Client: What is the target, and where does the binder sit?

Consultant: It is a DUF1214 domain-containing protein from Altericroceibacterium endophyticum, possibly just one domain. The modelled site is mostly loops, rich in proline and glycine, with exposed aromatic side chains and charged residues on nearby strands.

Client: The target sequence is: MAQFLRPIATTLSSRIATGDHTSIDEAVPDDGDYIRTQNIYPGGAAAVFECRLSPALQPRSPNATLRLRSYDPQPYGSYMTLSLKQGAQQLWTAEYDPPGIGIRTAEVSPDISGVTDWSDLSLRCEFYLPDWQTPGGARNVYLYWLELEIPDRVPASLLMLL

The starting design, a 91-residue minibinder, is: NIIEEVQEFYRDYLAAYQTFKAATGLDPETAAKEFLRKLIVIRGGDAMIATLDKKIRDLSAIETSDGAEAKKIRHQIRFLKFMKADIQELQ

Co-folded model of the target and the binder:
């Protein structure tokens, strides 16, 4: 059975107006509960949310799926940088574009090959507007849900051989 | 240059969208869909997609060693691709 790592603690919250890890940690997304940024401005400082993930066991294979559900009330032009961390070490990062119109769920494939401690993972989300947008583009953006799925654990019998 | 053209295109699109939303009083998601549907009716979805595809090609042809410029190009290409996908869905 696959393992699901969920937000269990907020470790950084900068320019966040509403919510914490408990707003986005459900097994099934709840659009009534969310993280909402403060106003973010074109070319301005990012809003940053970082959370610790629930611990997991060594998965059988290196496949990972990070699911997120987000919303930009203005169509197009807000962006998010996603980072997987172990302690202070960044293991993986990618830019995620918010979906076009409306609330959307997306999947990305983090590189988990660098994980050495499955009890020490964090996810960092940076929300920003690029400097080429109009001054009227300033707004709040929303994150409703995060979930990291990894494969089932290595069987106990194989761990004895390793 | 194409980077300035895409910036102006986004600015004009957003201004027209905001005017439409204000005039209709629609919630943001409905306003965004209805505005794009109206544009598709007026201009033609295939013609709009062809214009977006040309902008994507012109942006993709830029070679740059400047990290900030490369990031802006990536952002603009993603914006155009998302708009293209929405046109394809609503068309």
């Amino acid at each position: 059975m696959a393992q699901f790592l969920r937000p269990i603690a907020t470790t950084l919250s900068s320019r966040i107006a509403t919510g914490d890890h408990t707003s986005i940690d459900e097994a099934v997304p709840d659009d009534g509960d969310y993280i909402r940024t403060q106003n973010i401005y074109p070319g301005g400082a990012a809003a940053v949310f970082e959370c610790r993930l629930s611990p997991a066991l060594q998965p059988r294979s290196p496949n990972a799926t990070l699911r997120l559900r987000s919303y930009d009330p203005q169509p197009y032009g807000s962006y998010m940088t996603l980072s997987l961390k172990q302690g202070a070490q960044q293991l993986w990062t990618a830019e995620y574009d918010p979906p076009g119109i409306g609330i959307r769920t997306a999947e990305v494939s983090p590189d988990i090959s660098g994980v050495t401690d499955w009890s020490d993972l964090s996810l960092r989300c940076e929300f920003y507007l690029p400097d080429w947008q109009t001054p009227g583009g300033a707004r709040n953006v929303y994150l409703y849900w995060l979930e990291l799925e990894i494969p089932d654990r290595v069987p106990a019998s194989l761990l004895m051989l390793l | 240059n194409i980077i300035e053209e895409v910036q102006e295109f986004y600015r004009d699109y957003l201004a027209a969208y905001q005017t439409f939303k204000a005039a209709t009083g629609l919630d943001p998601e409905t306003a965004a869909k209805e505005f794009l549907r109206k544009l598709i009716v007026i201009r033609g979805g295939d013609a709009m997609i062809a214009t977006l595809d040309k902008k994507i090609r012109d942006l993709s042809a830029i070679e740059t060693s400047d990290g900030a410029e490369a990031k802006k190009i990536r952002h603009q290409i993603r914006f155009l691709k998302f708009m293209k996908a929405d046109i394809q869905e609503l068309q």

How do they meet?

Consultant: Every structure and binding effect here is computed, not measured in a laboratory. Binder helices 1 and 4 share the target's Tyr76 and Trp132, while helix 2 lies against its Pro73, Pro75 and Ile101. Helix 4 also forms salt bridges with the target's Glu95, Asp97 and Arg104. Each variant carries replacements in the binder and is compared with the working design, the best so far.

Client: Does p.Leu14Gln reduce affinity for the target?

Consultant: No, predicted affinity increases, and this becomes the working design. Leu14, in helix 1, only grazes the target. Glutamine rests against target Gln74 and hydrogen-bonds to it and to the backbone of Pro75. An amide probably suits this spot because it pairs with polar groups that leucine cannot satisfy.

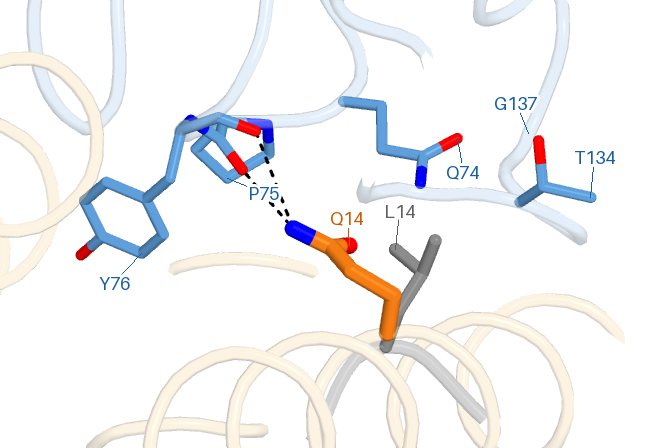
p.Leu14Gln near target Gln74, Pro75 and Tyr76, with the old side chain gray, the new one orange and target residues blue. Throughout, dashed lines are the polar contacts of just the one model drawn; a bond that most other predictions lack is treated as absent in the text.

Client: Imagine a variant differing only by p.Gln18Asp. How does it compare?

Consultant: Predicted affinity is roughly unchanged, so the working design stays. One turn further along helix 1, aspartate keeps the hydrogen bond that glutamine makes to target Gln74. Either polar side chain seems adequate.

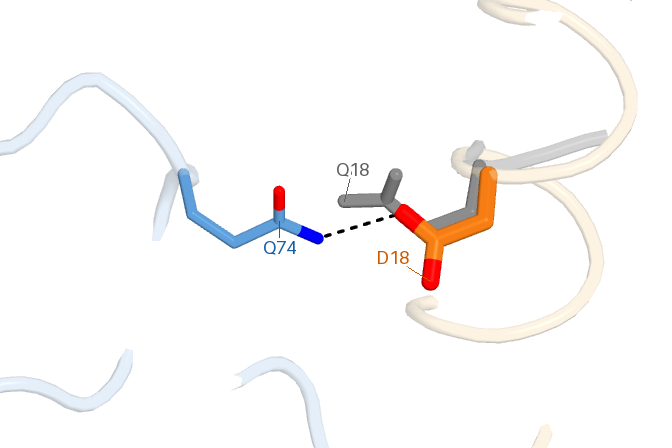
p.Gln18Asp beside target Gln74.

Client: Could p.Ala32Ser with p.Leu36Ala boost binding?

Consultant: No, the pair is predicted to reduce it and is dropped. In helix 2, serine keeps alanine's contacts with target Pro75 and Ile101, but shortening Leu36 nearly removes its contact with Ile101. Thinner packing or a hydroxyl in greasy surroundings could be responsible.

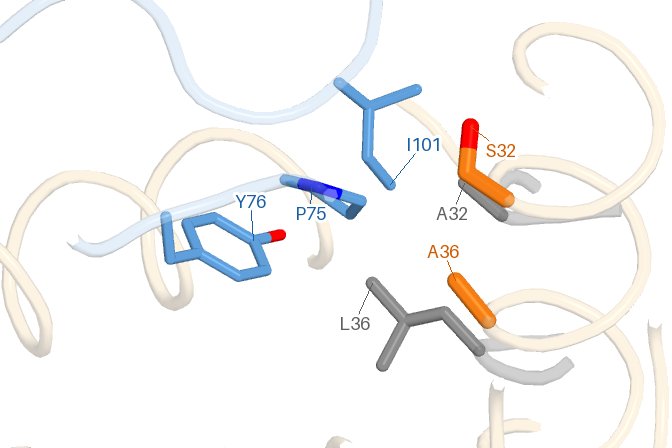
p.Ala32Ser and p.Leu36Ala with target Pro75, Tyr76 and Ile101.

Client: Suppose we swap in p.Asp86Glu. Is that an upgrade?

Consultant: No, it is a large predicted downgrade, and we keep aspartate. From helix 4, Asp86 hydrogen-bonds to target Tyr76 and the Ile101 backbone, and forms a salt bridge with Arg104. The variant has no reliable modelled placement, so its contacts are unknown. Glutamate preserves the charge, which suggests that one extra methylene puts the carboxylate out of register with those partners.

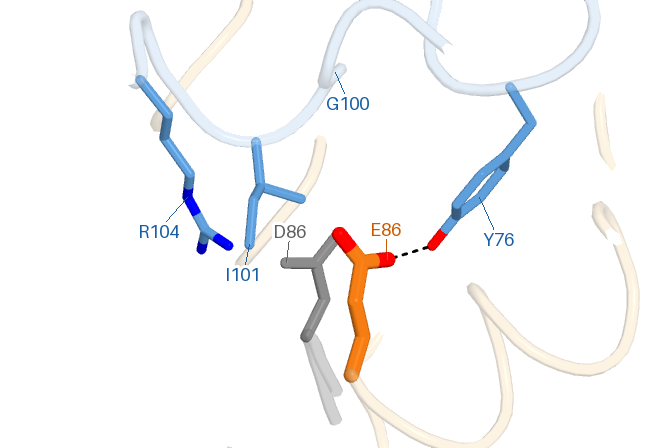
p.Asp86Glu among target Tyr76, Gly100, Ile101 and Arg104.

Client: True or false: with p.Glu29Leu and p.Phe82Asn, the binder binds less well.

Consultant: False; it is predicted to bind better, and both replacements join the working design. In helix 2, Glu29 lies against target Gly102, whereas leucine only brushes that area. In helix 4, Phe82 covers target Tyr76 and Asp97 through Pro99, whereas asparagine touches just Tyr76. Binder Tyr10 gains a hydrogen bond to target Arg139, but the reduced local contact does not explain the gain, and neither replacement can take sole credit.

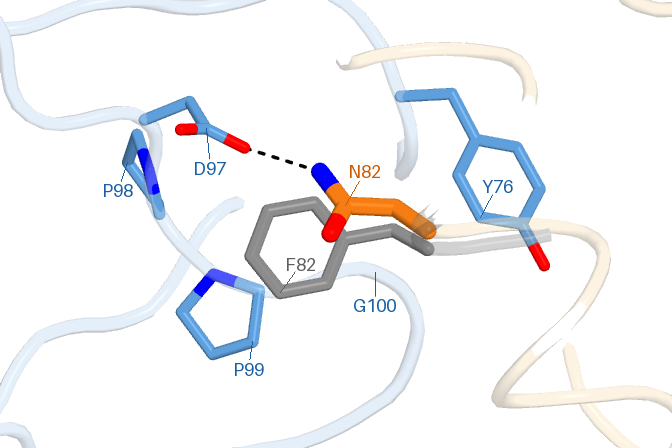
p.Phe82Asn near target Tyr76, Asp97, Pro98 and Pro99.

Client: Is the variant with p.Pro28Phe and p.Ala32Val a better binder?

Consultant: No, it is predicted to be far poorer, so we leave it. Pro28 sits against target Pro73, and Ala32 against Pro75 and Ile101. With the larger residues, no dependable arrangement emerges. Added bulk may hold helix 2 away from these loops, though either replacement could be the cause.

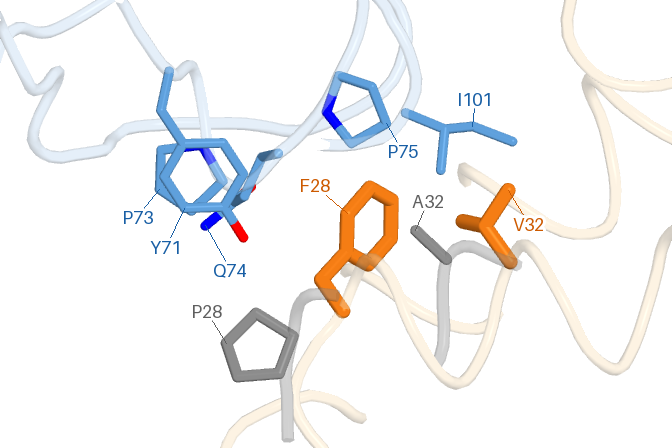
p.Pro28Phe and p.Ala32Val facing target Pro73, Pro75 and Ile101.

Client: Do p.Lys71Tyr and p.Asp86Phe reduce affinity?

Consultant: Yes, predicted affinity falls sharply, and neither is kept. Lys71, in helix 4, hardly reaches target Glu95 and Tyr128, and the variant's position is too uncertain to assign new contacts. Phenylalanine cannot supply Asp86's hydrogen bonds or salt bridge. Given the glutamate result, that is the likelier cause, although the tyrosine may contribute.

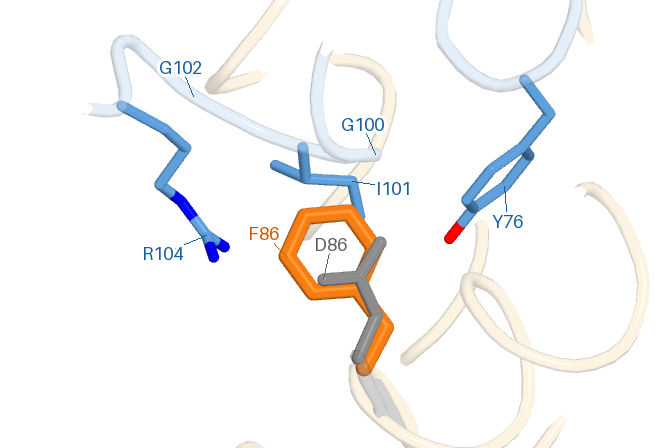
p.Asp86Phe near target Tyr76, Ile101 and Arg104, with the variant overlaid on the earlier design's pose.

Client: Picture the working design with p.Gln14Leu and p.Asn82Phe. How does affinity compare?

Consultant: It is predicted to be lower, so Gln14 and Asn82 stay. Both replacements restore starting residues. Leucine touches target Gln74 but loses the hydrogen bonds to it and Pro75, while phenylalanine adds contact with target Asp97. This fits the earlier benefit of Gln14 without settling the role of position 82.

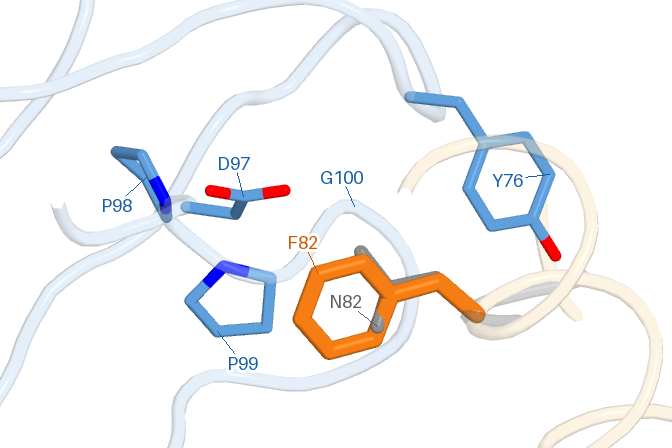
p.Asn82Phe beside target Tyr76, Asp97 and Pro99.

Client: Could p.Lys72Asp with p.Gln76Asn strengthen binding?

Consultant: No, predicted binding stays level, and the working design stands. Both helix 4 residues lean on target Trp132, and their shorter replacements scarcely reach it. Those contacts may be dispensable, or offset by a new hydrogen bond from binder His75 to target Glu95.

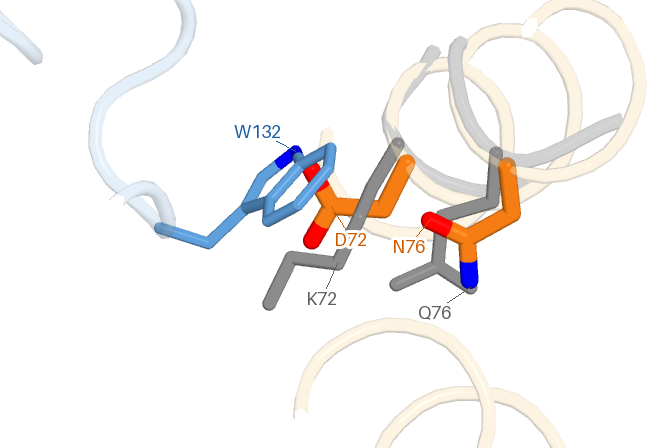
p.Lys72Asp and p.Gln76Asn beside target Trp132.

Client: Would swapping in p.Gln18Leu and p.Phe79Met be an upgrade?

Consultant: No, it is a predicted downgrade, and we discard it. Leucine touches target Gln74 and Gly136 but gives up the hydrogen bond to Gln74 that both glutamine and aspartate make. In helix 4, Phe79 packs against target Tyr76, while methionine contacts Trp132 instead. Losing either the polar bond or the aromatic pairing could account for it.

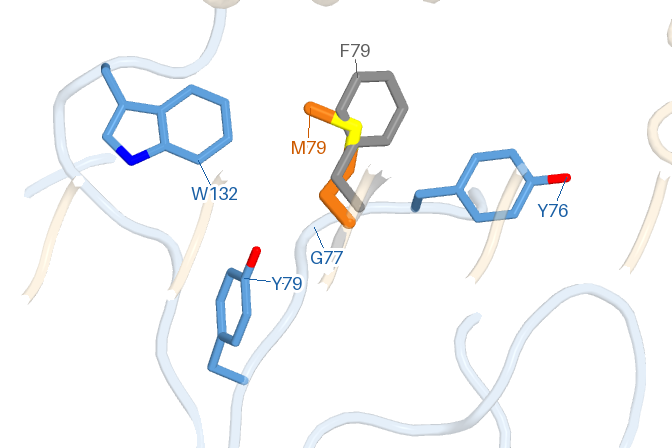
p.Phe79Met with target Tyr76, Tyr79 and Trp132.

Client: True or false: p.Arg11Gln with p.Gln76Ile weakens binding.

Consultant: False; it is predicted to bind about as well, so nothing is carried forward. Arg11, in helix 1, hydrogen-bonds to the target backbone at Trp132 and Thr134; glutamine bonds at Gln133 and Pro135 instead. Isoleucine, like Gln76, rests on target Trp132. Backbone partners need no charge, which may explain why a neutral donor serves.

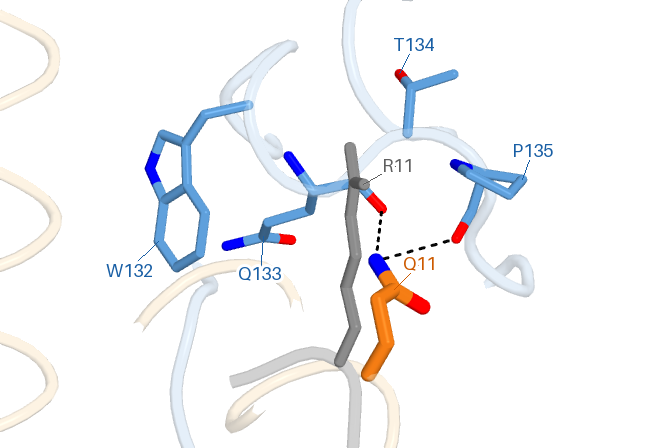
p.Arg11Gln alongside target Trp132, Gln133, Thr134 and Pro135.

Client: Do p.Tyr10Ile and p.Glu89Asp make a better binder?

Consultant: No, a poorer one by prediction, and both are set aside. Tyr10, in helix 1, packs across target Tyr76, Gly77, Trp132 and Gln133, and hydrogen-bonds to Gln133, Arg139 and the Tyr76 backbone. Isoleucine retains only the Trp132 contact. Shortening Glu89, near the end of helix 4, also loses its salt bridge to target Arg104. Either loss could matter.

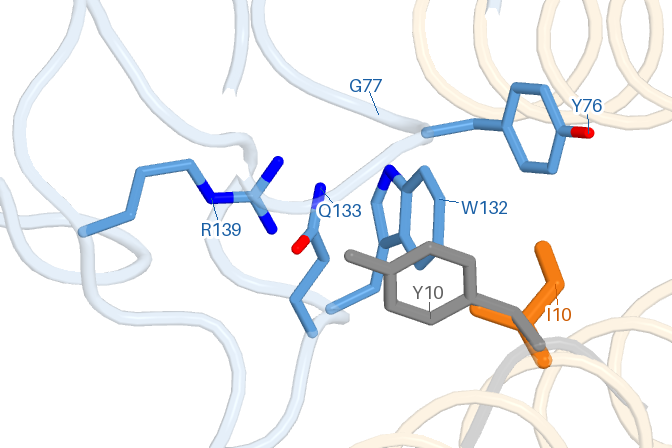
p.Tyr10Ile among target Tyr76, Trp132, Gln133 and Arg139.

Client: Does p.Tyr17Arg with p.Met83Asn lower affinity?

Consultant: Yes, predicted affinity drops steeply, so the working design remains. Tyr17, in helix 1, lies against target Gln74 and Pro75, and Met83, in helix 4, against Tyr76. The variant finds no trustworthy fit. Both replacements trade nonpolar surface for polar groups, plausibly disrupting the packing around this loop, but their effects cannot be separated.

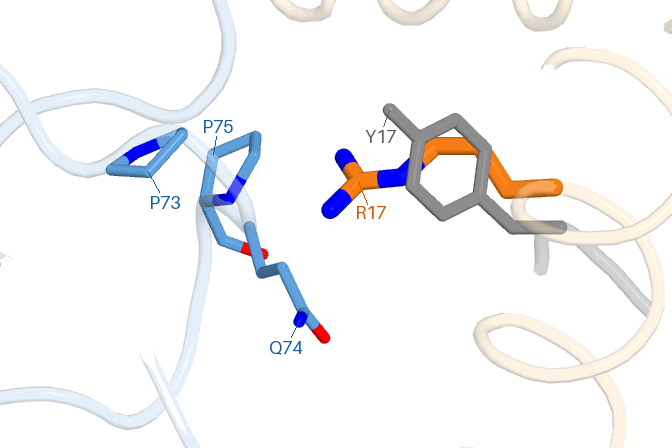
p.Tyr17Arg near target Pro73, Gln74 and Pro75.

Client: Imagine only p.Gln76Glu and p.Met83Phe differ. What happens to affinity?

Consultant: It is expected to be lower, and neither is retained. Glutamate leaves target Trp132 and just skims Tyr79, while phenylalanine keeps methionine's contact with target Tyr76. The asparagine variant also loosens the Trp132 contact without an overall cost, so the new charge or the rigid ring seems the likelier problem.

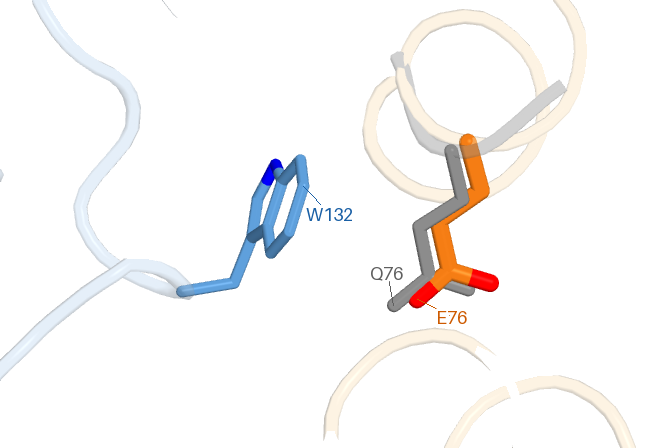
p.Gln76Glu beside target Trp132.

Client: Could p.Tyr17Phe with p.Arg78Gln boost binding?

Consultant: Yes, binding is predicted to improve, and both enter the working design. Phenylalanine keeps the contact with target Gln74 but not Pro75. In helix 4, glutamine still touches target Asp97 but lacks arginine's salt bridge. Binder His75 switches its hydrogen bond from target Tyr128 to Glu95, and Leu29 gains a backbone hydrogen bond to target Tyr71. Both bonds also appear in a variant with level binding, so the contacts leave this gain unexplained.

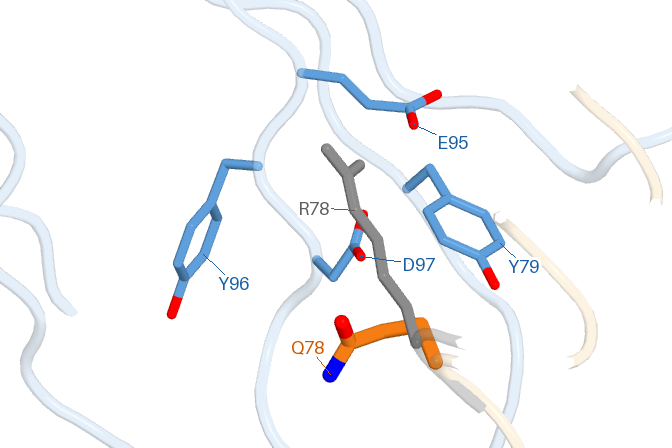
p.Arg78Gln near target Tyr79, Glu95 and Asp97.

Client: Suppose we introduce p.Lys72Met. Is that an upgrade?

Consultant: No, the prediction is more of a wash, and lysine stays. Methionine lies against target Trp132 as lysine does, suggesting that the positive charge adds little there. Binder Glu89 loses its salt bridge to target Arg104 without an evident net cost.

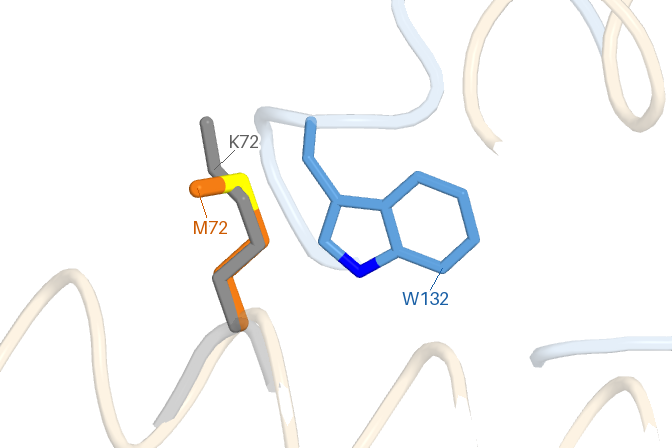
p.Lys72Met beside target Trp132.

Client: Which design is best overall?

Consultant: The one carrying p.Leu14Gln, p.Tyr17Phe, p.Glu29Leu, p.Arg78Gln and p.Phe82Asn. It is predicted to bind far better than the start, with a confidently modelled interface.

Its sequence is: NIIEEVQEFYRDYQAAFQTFKAATGLDPLTAAKEFLRKLIVIRGGDAMIATLDKKIRDLSAIETSDGAEAKKIRHQIQFLKNMKADIQELQ

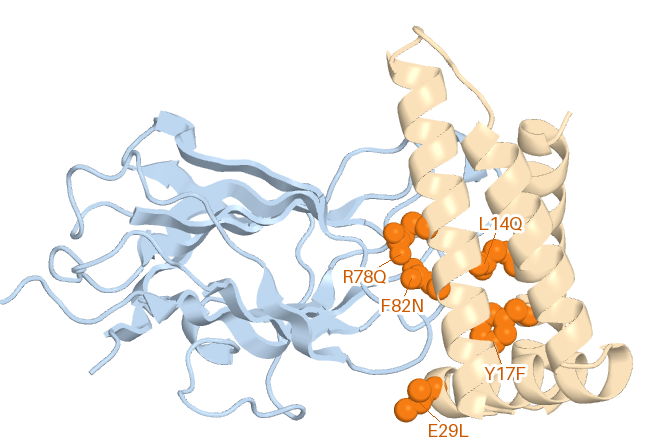
The whole final complex, with the target pale blue, the binder pale orange and side chains differing from the start as orange spheres.

Client: So what does this target want from a binder?

Consultant: The predictions favor precisely placed polar groups amid close packing. The clearest cases, from single replacements, are binder Asp86, whose short acidic side chain links target Tyr76, Ile101 and Arg104, and binder Gln14, whose amide pairs with target Gln74 and the Pro75 backbone. Position 18 accepts glutamine or aspartate as a partner for target Gln74.

More tentatively, paired replacements favor Tyr10 spanning the target's Tyr76 and Trp132 regions, an aromatic ring at 17, and Phe79 and Met83 against target Tyr76. Helix 2 seems best with compact Pro28 and Ala32, and Leu36 reaching target Ile101. Leu29, Gln78 and Asn82 come with predicted gains, though their individual roles are unresolved. Binder positions 11 and 72 look tolerant, as does 76 with neutral side chains.

The predictions argue against lengthening or removing the acid at 86, crowding helix 2, or making 17 and 83 strongly polar together.